Designing a minibinder for a TetR/AcrR family regulator

The target is a TetR/AcrR family transcriptional regulator from Streptosporangiaceae, possibly a single domain of it.

Target sequence: MEQLVEVAVRLVLEDMLPDELPMLAAEALARGVDSPALRELAGLFSHEVRESRDLFHQAMEELGSPVPDVEEARPRMMAVVARRALRGEMSLPSAAHGVYWQSCYISTSRPSRTEIMMAFLSLQTAWEDHPEKRAQIEEHIRAAMRRLLEELEGPARTP

Starting binder sequence: SFFDLFKDYLPDLADRFKDVFKRFKEYAKKHGLDPSSVLREHRQLIARAQLEDEARERFLKAMDEAEEILKQ

A model of the two together, with the target as the first chain:
């Protein structure tokens, strides 16, 4: 289920192609995630891209996790990238690059938007320029990723 | 704070900012972002930050050079 939520975010942001959806649906069914539209999607050929997209949206509705709009998807994508980087599933400089570019598109009213942009731009640039310090810079990228998740997922509201 | 996590890297970014901004300008044009607005946001952050005066001046100068790229 978490994997499909990430797929939904990537699809909305055009970070993946819909021709992958039938295979991803079949993999989700094998894991026990099931819906009528998901079963239909798994049976499509990869070139049936319009129907795949429509069935994926329907499947996500059936599973109780509607596909987000673009504005909602961008901070979710930043959180996905941060978590993958912290789990060692992405290189830290690639994750910093990805977070920087998504942060350019988020609402200008979001707190810390500009600090987020500057943090990941400066850390990625430093990583590129200082191969002898990469381990240290990577620890600073990890710290920035943890701080980012706090900003995106919020502290408790004050009374 | 976010700022404390990256402030020590700002001199490196200042030295690279013109080249970084050239790539950003091309990306922004392709994807509907306003590079002048983004540059203004970065300038405002640097102007308000608790930086040594020399570091702030270097970065603001780099941003002036980046702003000249927008005229091309």
């Amino acid at each position: 289920m978490e994997q499909l939520v990430e797929v939904a975010v990537r699809l909305v942001l055009e970070d993946m192609l819909p021709d992958e959806l039938p295979m991803l649906a079949a993999e989700a069914l094998a894991r026990g995630v099931d819906s009528p539209a998901l079963r239909e999607l798994a049976g499509l050929f990869s070139h049936e891209v319009r129907e795949s997209r429509d069935l994926f949206h329907q499947a996500m509705e059936e599973l109780g996790s509607p596909v987000p709009d673009v504005e909602e998807a961008r901070p979710r994508m930043m959180a996905v990238v941060a978590r993958r980087a912290l789990r060692g599933e992405m290189s830290l400089p690639s994750a910093a690059h990805g977070v920087y570019w998504q942060s350019c598109y988020i609402s200008t009213s979001r707190p810390s938007r500009t600090e987020i942009m500057m943090a990941f731009l400066s850390l990625q640039t430093a990583w590129e320029d200082h191969p002898e310090k990469r381990a240290q810079i990577e620890e600073h990228i990890r710290a920035a990723m943890r701080r980012l998740l706090e900003e995106l997922e919020g502290p408790a509201r004050t009374p | 704070s976010f700022f404390d996590l990256f402030k020590d890297y700002l001199p490196d970014l200042a030295d690279r900012f013109k080249d970084v901004f050239k790539r950003f300008k091309e990306y922004a044009k392709k994807h509907g972002l306003d590079p002048s607005s983004v540059l203004r946001e970065h300038r405002q952050l640097i102007a308000r930050a608790q930086l040594e005066d020399e570091a702030r001046e270097r970065f603001l100068k780099a941003m002036d050079e980046a702003e000249e790229i927008l005229k091309q």

All structures here are predicted, and every binding outcome is computed from them rather than measured.

1. Q: How does F2Y+L13I+E41R compare with the starting binder? A: Predicted affinity is much lower. Originally, F2 lies against target I116, A119 and L148, L13 meets target L121 and S122, and E41 forms a salt bridge with target R113. Arginine at 41 could turn that attraction into repulsion, but the mutant has no reliable pose to check. The start remains the running best.

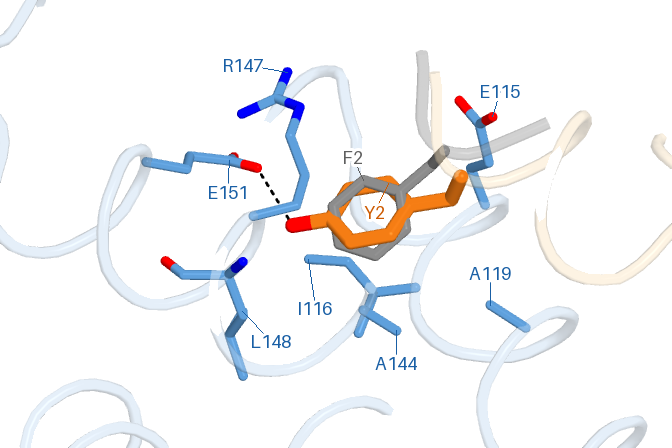
F2Y near target I116, L148 and E151, with the old side chain gray, the new one orange and target residues blue. Each close-up shows one of several predicted models, with close polar atoms joined by dashes; the description keeps to bonds found in a majority of the models.

2. Q: What does F2R+Y9I+L33F do? A: It brings a large predicted loss. R2 puts a charge where a ring covered nonpolar target residues, and I9 cannot make Y9's hydrogen bond to target H140. F33 enlarges a loop residue beside target C104 and Y105. With the pose uncertain, no replacement can be singled out.

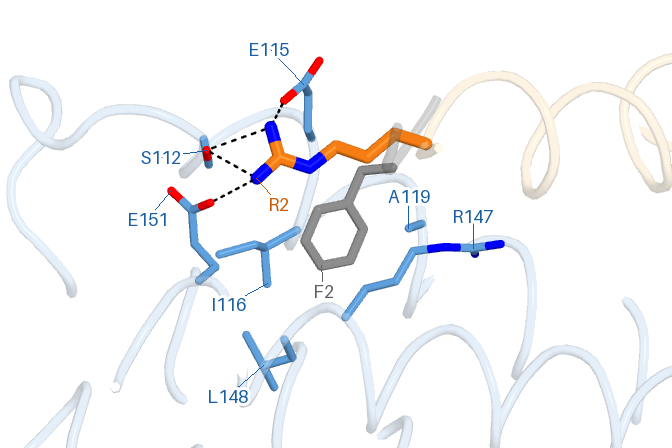
F2R near target E115, I116 and L148.

3. Q: How does L10W+R16S+E41R fare? A: It is a far poorer predicted binder, with no dependable pose. Serine cannot keep R16's salt bridges to target E128 and D129, and R41 again brings like charge toward target R113. W10 adds bulk where leucine only grazed target M118. Lost charge pairing is one plausible cause.

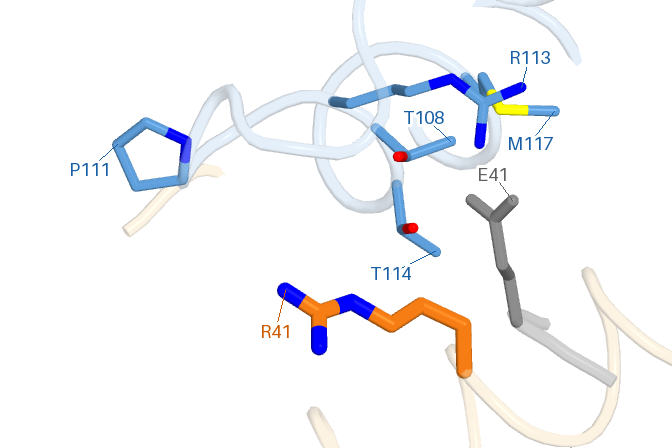
E41R near target R113 and T114.

4. Q: What happens with F24K+L33E? A: Predicted affinity is lower. Position 24, in the first helix, trades contact with target W101 for target C104, while position 33 keeps target Y105 but loses C104. Charged side chains probably suit this aromatic patch less well than the nonpolar originals.

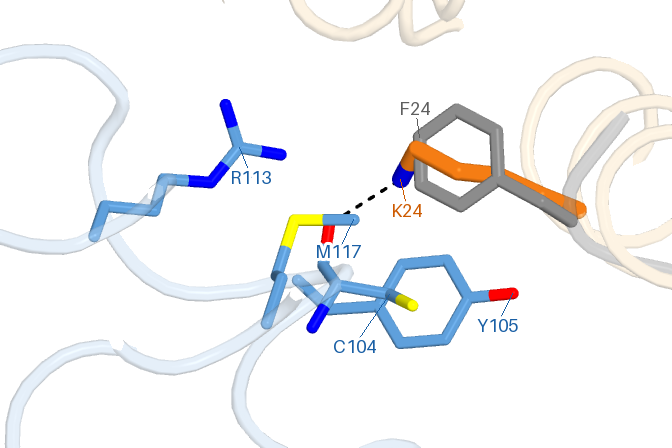
F24K near target C104 and Y105, with the old binder laid onto the new pose.

5. Q: What follows from F6W+Y9F, both in the first helix? A: The predicted loss is large. F6 rests on target E115, M118 and A119, where tryptophan may be too bulky, and F9 lacks the hydroxyl that bonded to target H140. No trustworthy pose emerges to distinguish these explanations.

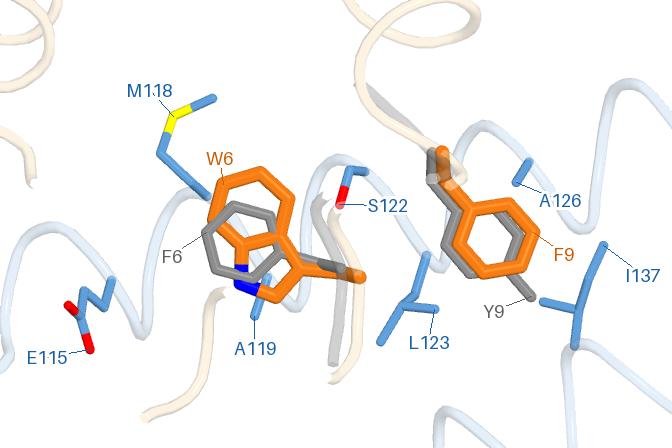
F6W+Y9F near target M118, A119, L123 and I137.

6. Q: Where does L5Y+Y27Q+I46R land? A: Predicted affinity falls steeply, and the pose is unresolved. L5 sits against target A143 and A144, and I46 against target M118, nonpolar spots that may not welcome a large ring or a charge. Q27 also gives up the tyrosine that touched target W101 and Y105.

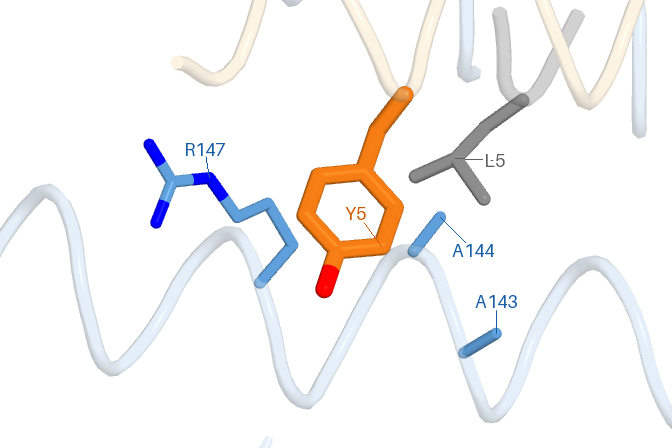
L5Y near target A143, A144 and R147.

7. Q: What is the effect of F2V+Y9I+L13T? A: The mutant is a much poorer predicted binder. Each replacement shrinks a side chain lying on the target, at I116, I137 and L121 respectively. Reduced coverage is a reasonable guess, though no firm pose confirms it.

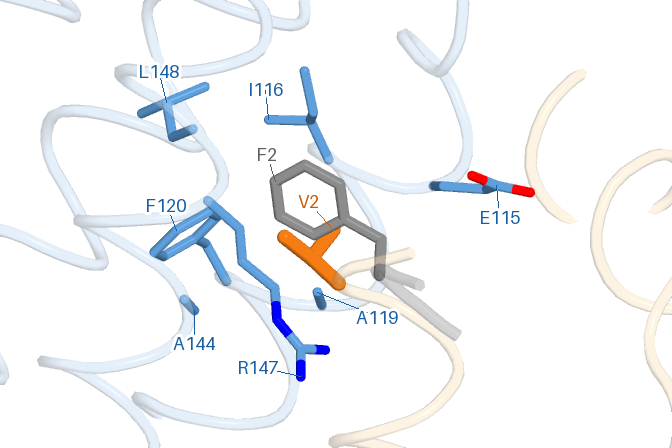
F2V near target I116, A119 and L148.

8. Q: How does Y27V+L45F compare? A: It gives a predicted gain and becomes the running best. In the second helix, F45 meets the same target residues as leucine, T114, E115 and M118, perhaps covering them more fully. V27 keeps target W101 but loses Y105. New hydrogen bonds join the binder's F3 backbone to target E115 and binder H42 to target Y100. Either replacement could be responsible.

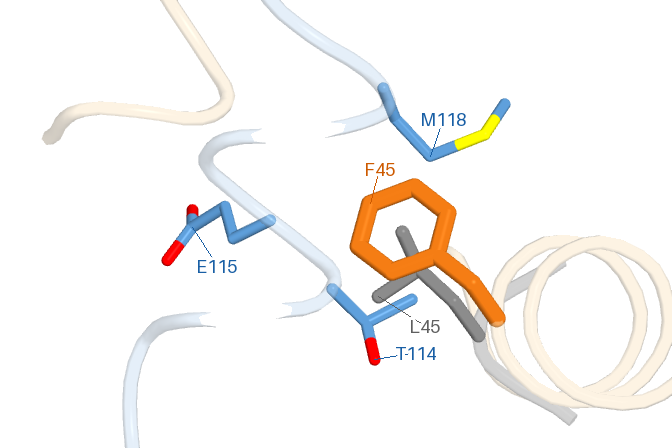
L45F near target T114, E115 and M118.

9. Q: What does V20I+I46V do to this running best? A: Predicted affinity is about the same, so neither replacement is kept. Position 20 shifts from target L121 to T125, and the shorter V46 only brushes target M118. Modest nonpolar swaps seem tolerated here, unless their effects cancel.

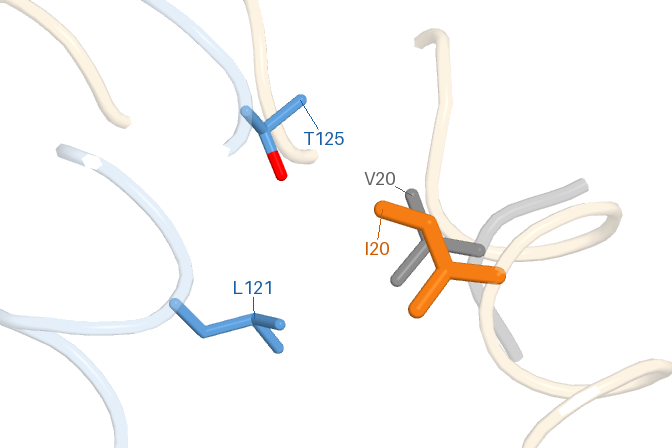
V20I near target L121 and T125.

10. Q: How does F2L+L33F fare? A: Predicted binding holds level, and the running best stays. L2 retains target E115, I116 and A119 and adds A144, while losing F120, R147 and E151. F33 touches target W101, C104 and Y105, just as leucine did. Both sites appear to accept either nonpolar side chain.

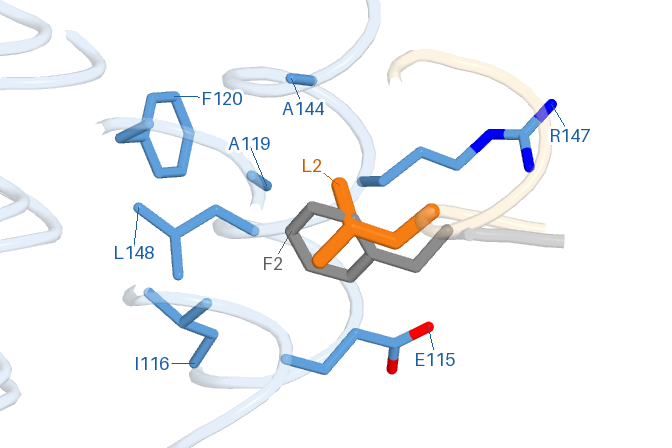
F2L near target I116, A119 and A144.

11. Q: What comes of F2Y+L13R? A: This mutant is a poorer predicted binder. Y2 gains hydrogen bonds to target E151 and, through the backbone, E115. R13 forms a salt bridge with target D129 but abandons L121, S122 and T125, and binder D12 loses its bond to target H130. The new polar contacts may not repay the loss of leucine's packing.

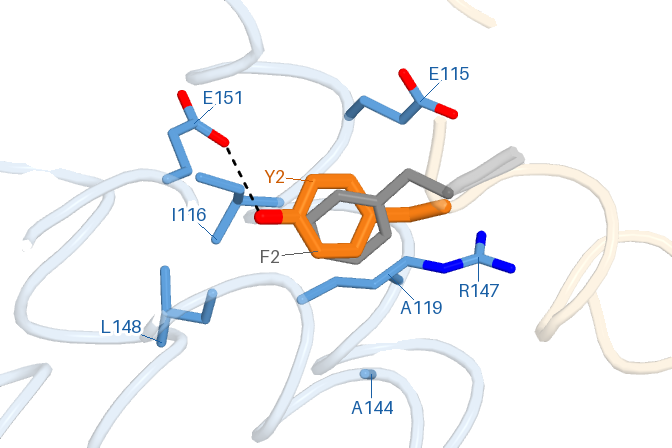
F2Y near target E115, L148 and E151.

12. Q: How does F2P+F6N+L10I compare? A: Predicted affinity is far lower. P2 retains only target R147, N6 leaves target E115, M118 and A119, and I10 stays marginal. Binder F3 moves onto target I116 and L148, but apparently cannot make up for the missing rings.

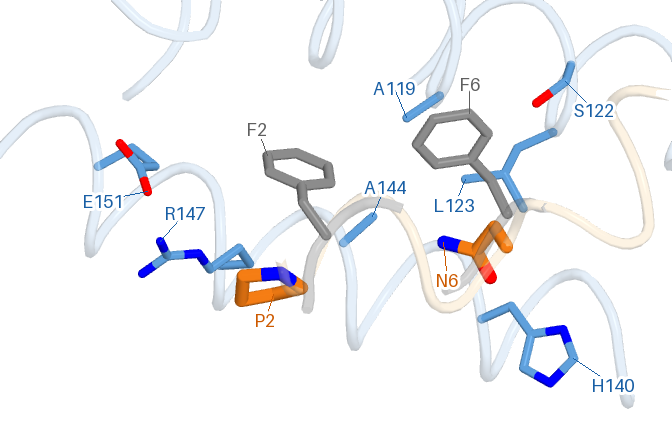
F2P+F6N near target A119, S122 and R147.

13. Q: What happens with F2Y+V27Q+H42Q? A: Predicted affinity is higher, making this the running best. Y2 again bonds to target E115 and E151 while lying against I116 and L148. Q27 stays on target W101, and Q42 keeps target M117 and M118 but loses the bond to Y100. The credit cannot be divided, though this result suggests the L13 replacements contributed to the losses in mutants 1 and 11.

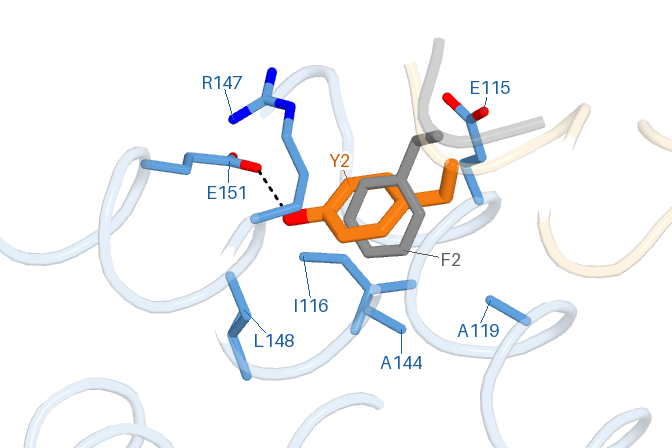
F2Y near target I116, L148 and E151.

14. Q: What does S1W+F6N do? A: A large predicted loss results. W1 touches target E115 without serine's hydrogen bond. N6 gives up the ring's whole footprint, including target M118, A119 and L123, and only skims H140. As in mutant 12, asparagine looks too small and polar for this site.

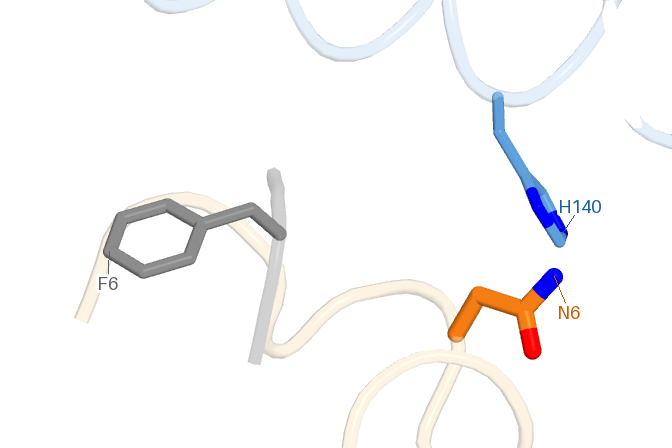
F6N near target H140, with the old binder laid onto the new pose.

15. Q: Where does R23H+F45S land? A: It is a far poorer predicted binder. R23 hardly reached target E128, and H23 makes no consistent contact. S45 keeps target T114 but loses E115 and M118. Removing the ring at 45 is the likelier cause, since position 23 had little contact to lose.

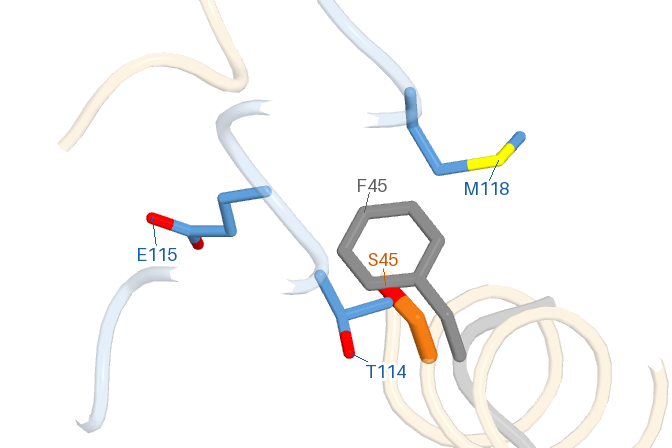
F45S near target T114, E115 and M118.

16. Q: What is the effect of Y9T+D12L? A: Predicted affinity is essentially unchanged, and neither replacement is adopted. T9 loses target L123, I137 and H140 but keeps A126 and hydrogen-bonds to S122. L12 touches target H130 without aspartate's bond. The substitute contacts may compensate, and evidently the model does not require a ring at 9.

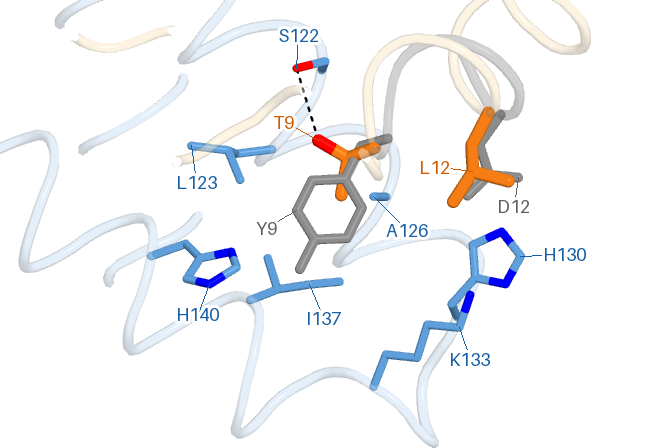
Y9T+D12L near target S122, A126, H130 and H140.

17. Q: How does F24H+E41S fare? A: It is a better predicted binder and takes over as the running best. H24 keeps the ring contacts with target Y100, W101 and C104 and adds hydrogen bonds to Y100 and Y105. S41 exchanges the salt bridge to target R113 for a hydrogen bond. Binder V38 now meets target C104 and Y105, and binder Q42 bonds to target Y100. A polar ring plausibly suits these tyrosines, but the two replacements are not tested separately.

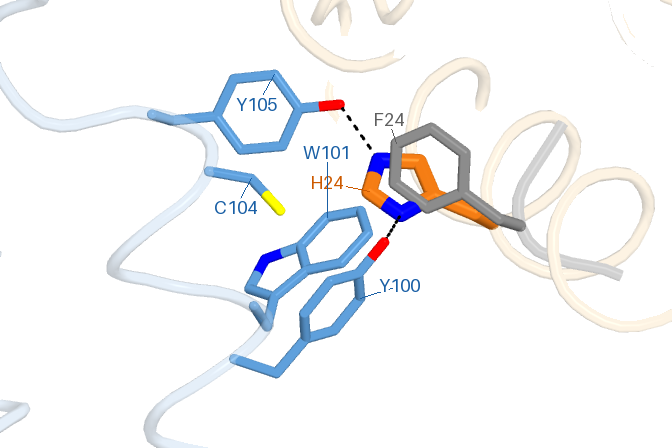
F24H near target Y100, W101, C104 and Y105.

The best design overall is mutant 17, which carries F2Y+F24H+Y27Q+E41S+H42Q+L45F. Its predicted affinity is much higher than the start's, and its interface is modelled with confidence.

Final binder sequence: SYFDLFKDYLPDLADRFKDVFKRHKEQAKKHGLDPSSVLRSQRQFIARAQLEDEARERFLKAMDEAEEILKQ

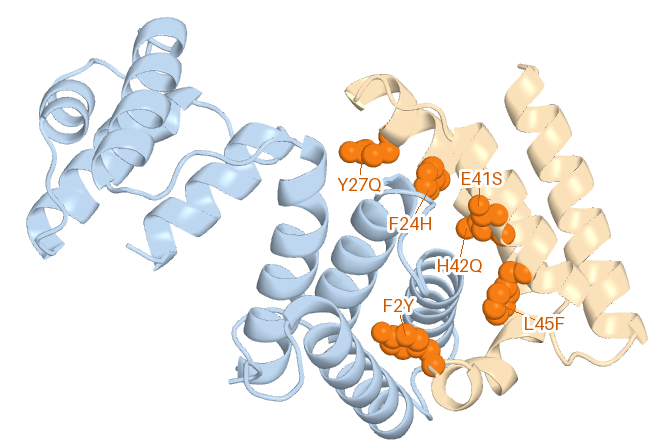
The final complex, with the target pale blue, the binder pale orange and side chains that differ from the start as orange spheres.

What does this target want? Although no replacement is tested alone, the predictions favor substantial nonpolar side chains along the target helix running from T114 to A126: phenylalanine at binder positions 6 and 45, and leucine at 13. Binder position 2 suits a sizeable uncharged residue, with tyrosine able to both cover target L148 and bond to E151. Binder L5 covers target A143 and A144, while positions 9, 12, 20 and 46 show some latitude.

At target Y100, W101 and Y105, the predictions favor a hydrogen-bonding ring at binder position 24 and a nonpolar residue at 33, with glutamine accepted at 27 and 42. Binder R16 pairs with target E128 and D129, and serine or glutamate at binder position 41 engages target R113.

Replacements to avoid, because they appear only in predicted losses, include arginine at binder position 41, charges at 2, 13, 24, 33 or 46, small polar residues at 6, 16 or 45, and larger rings at 5 or 6.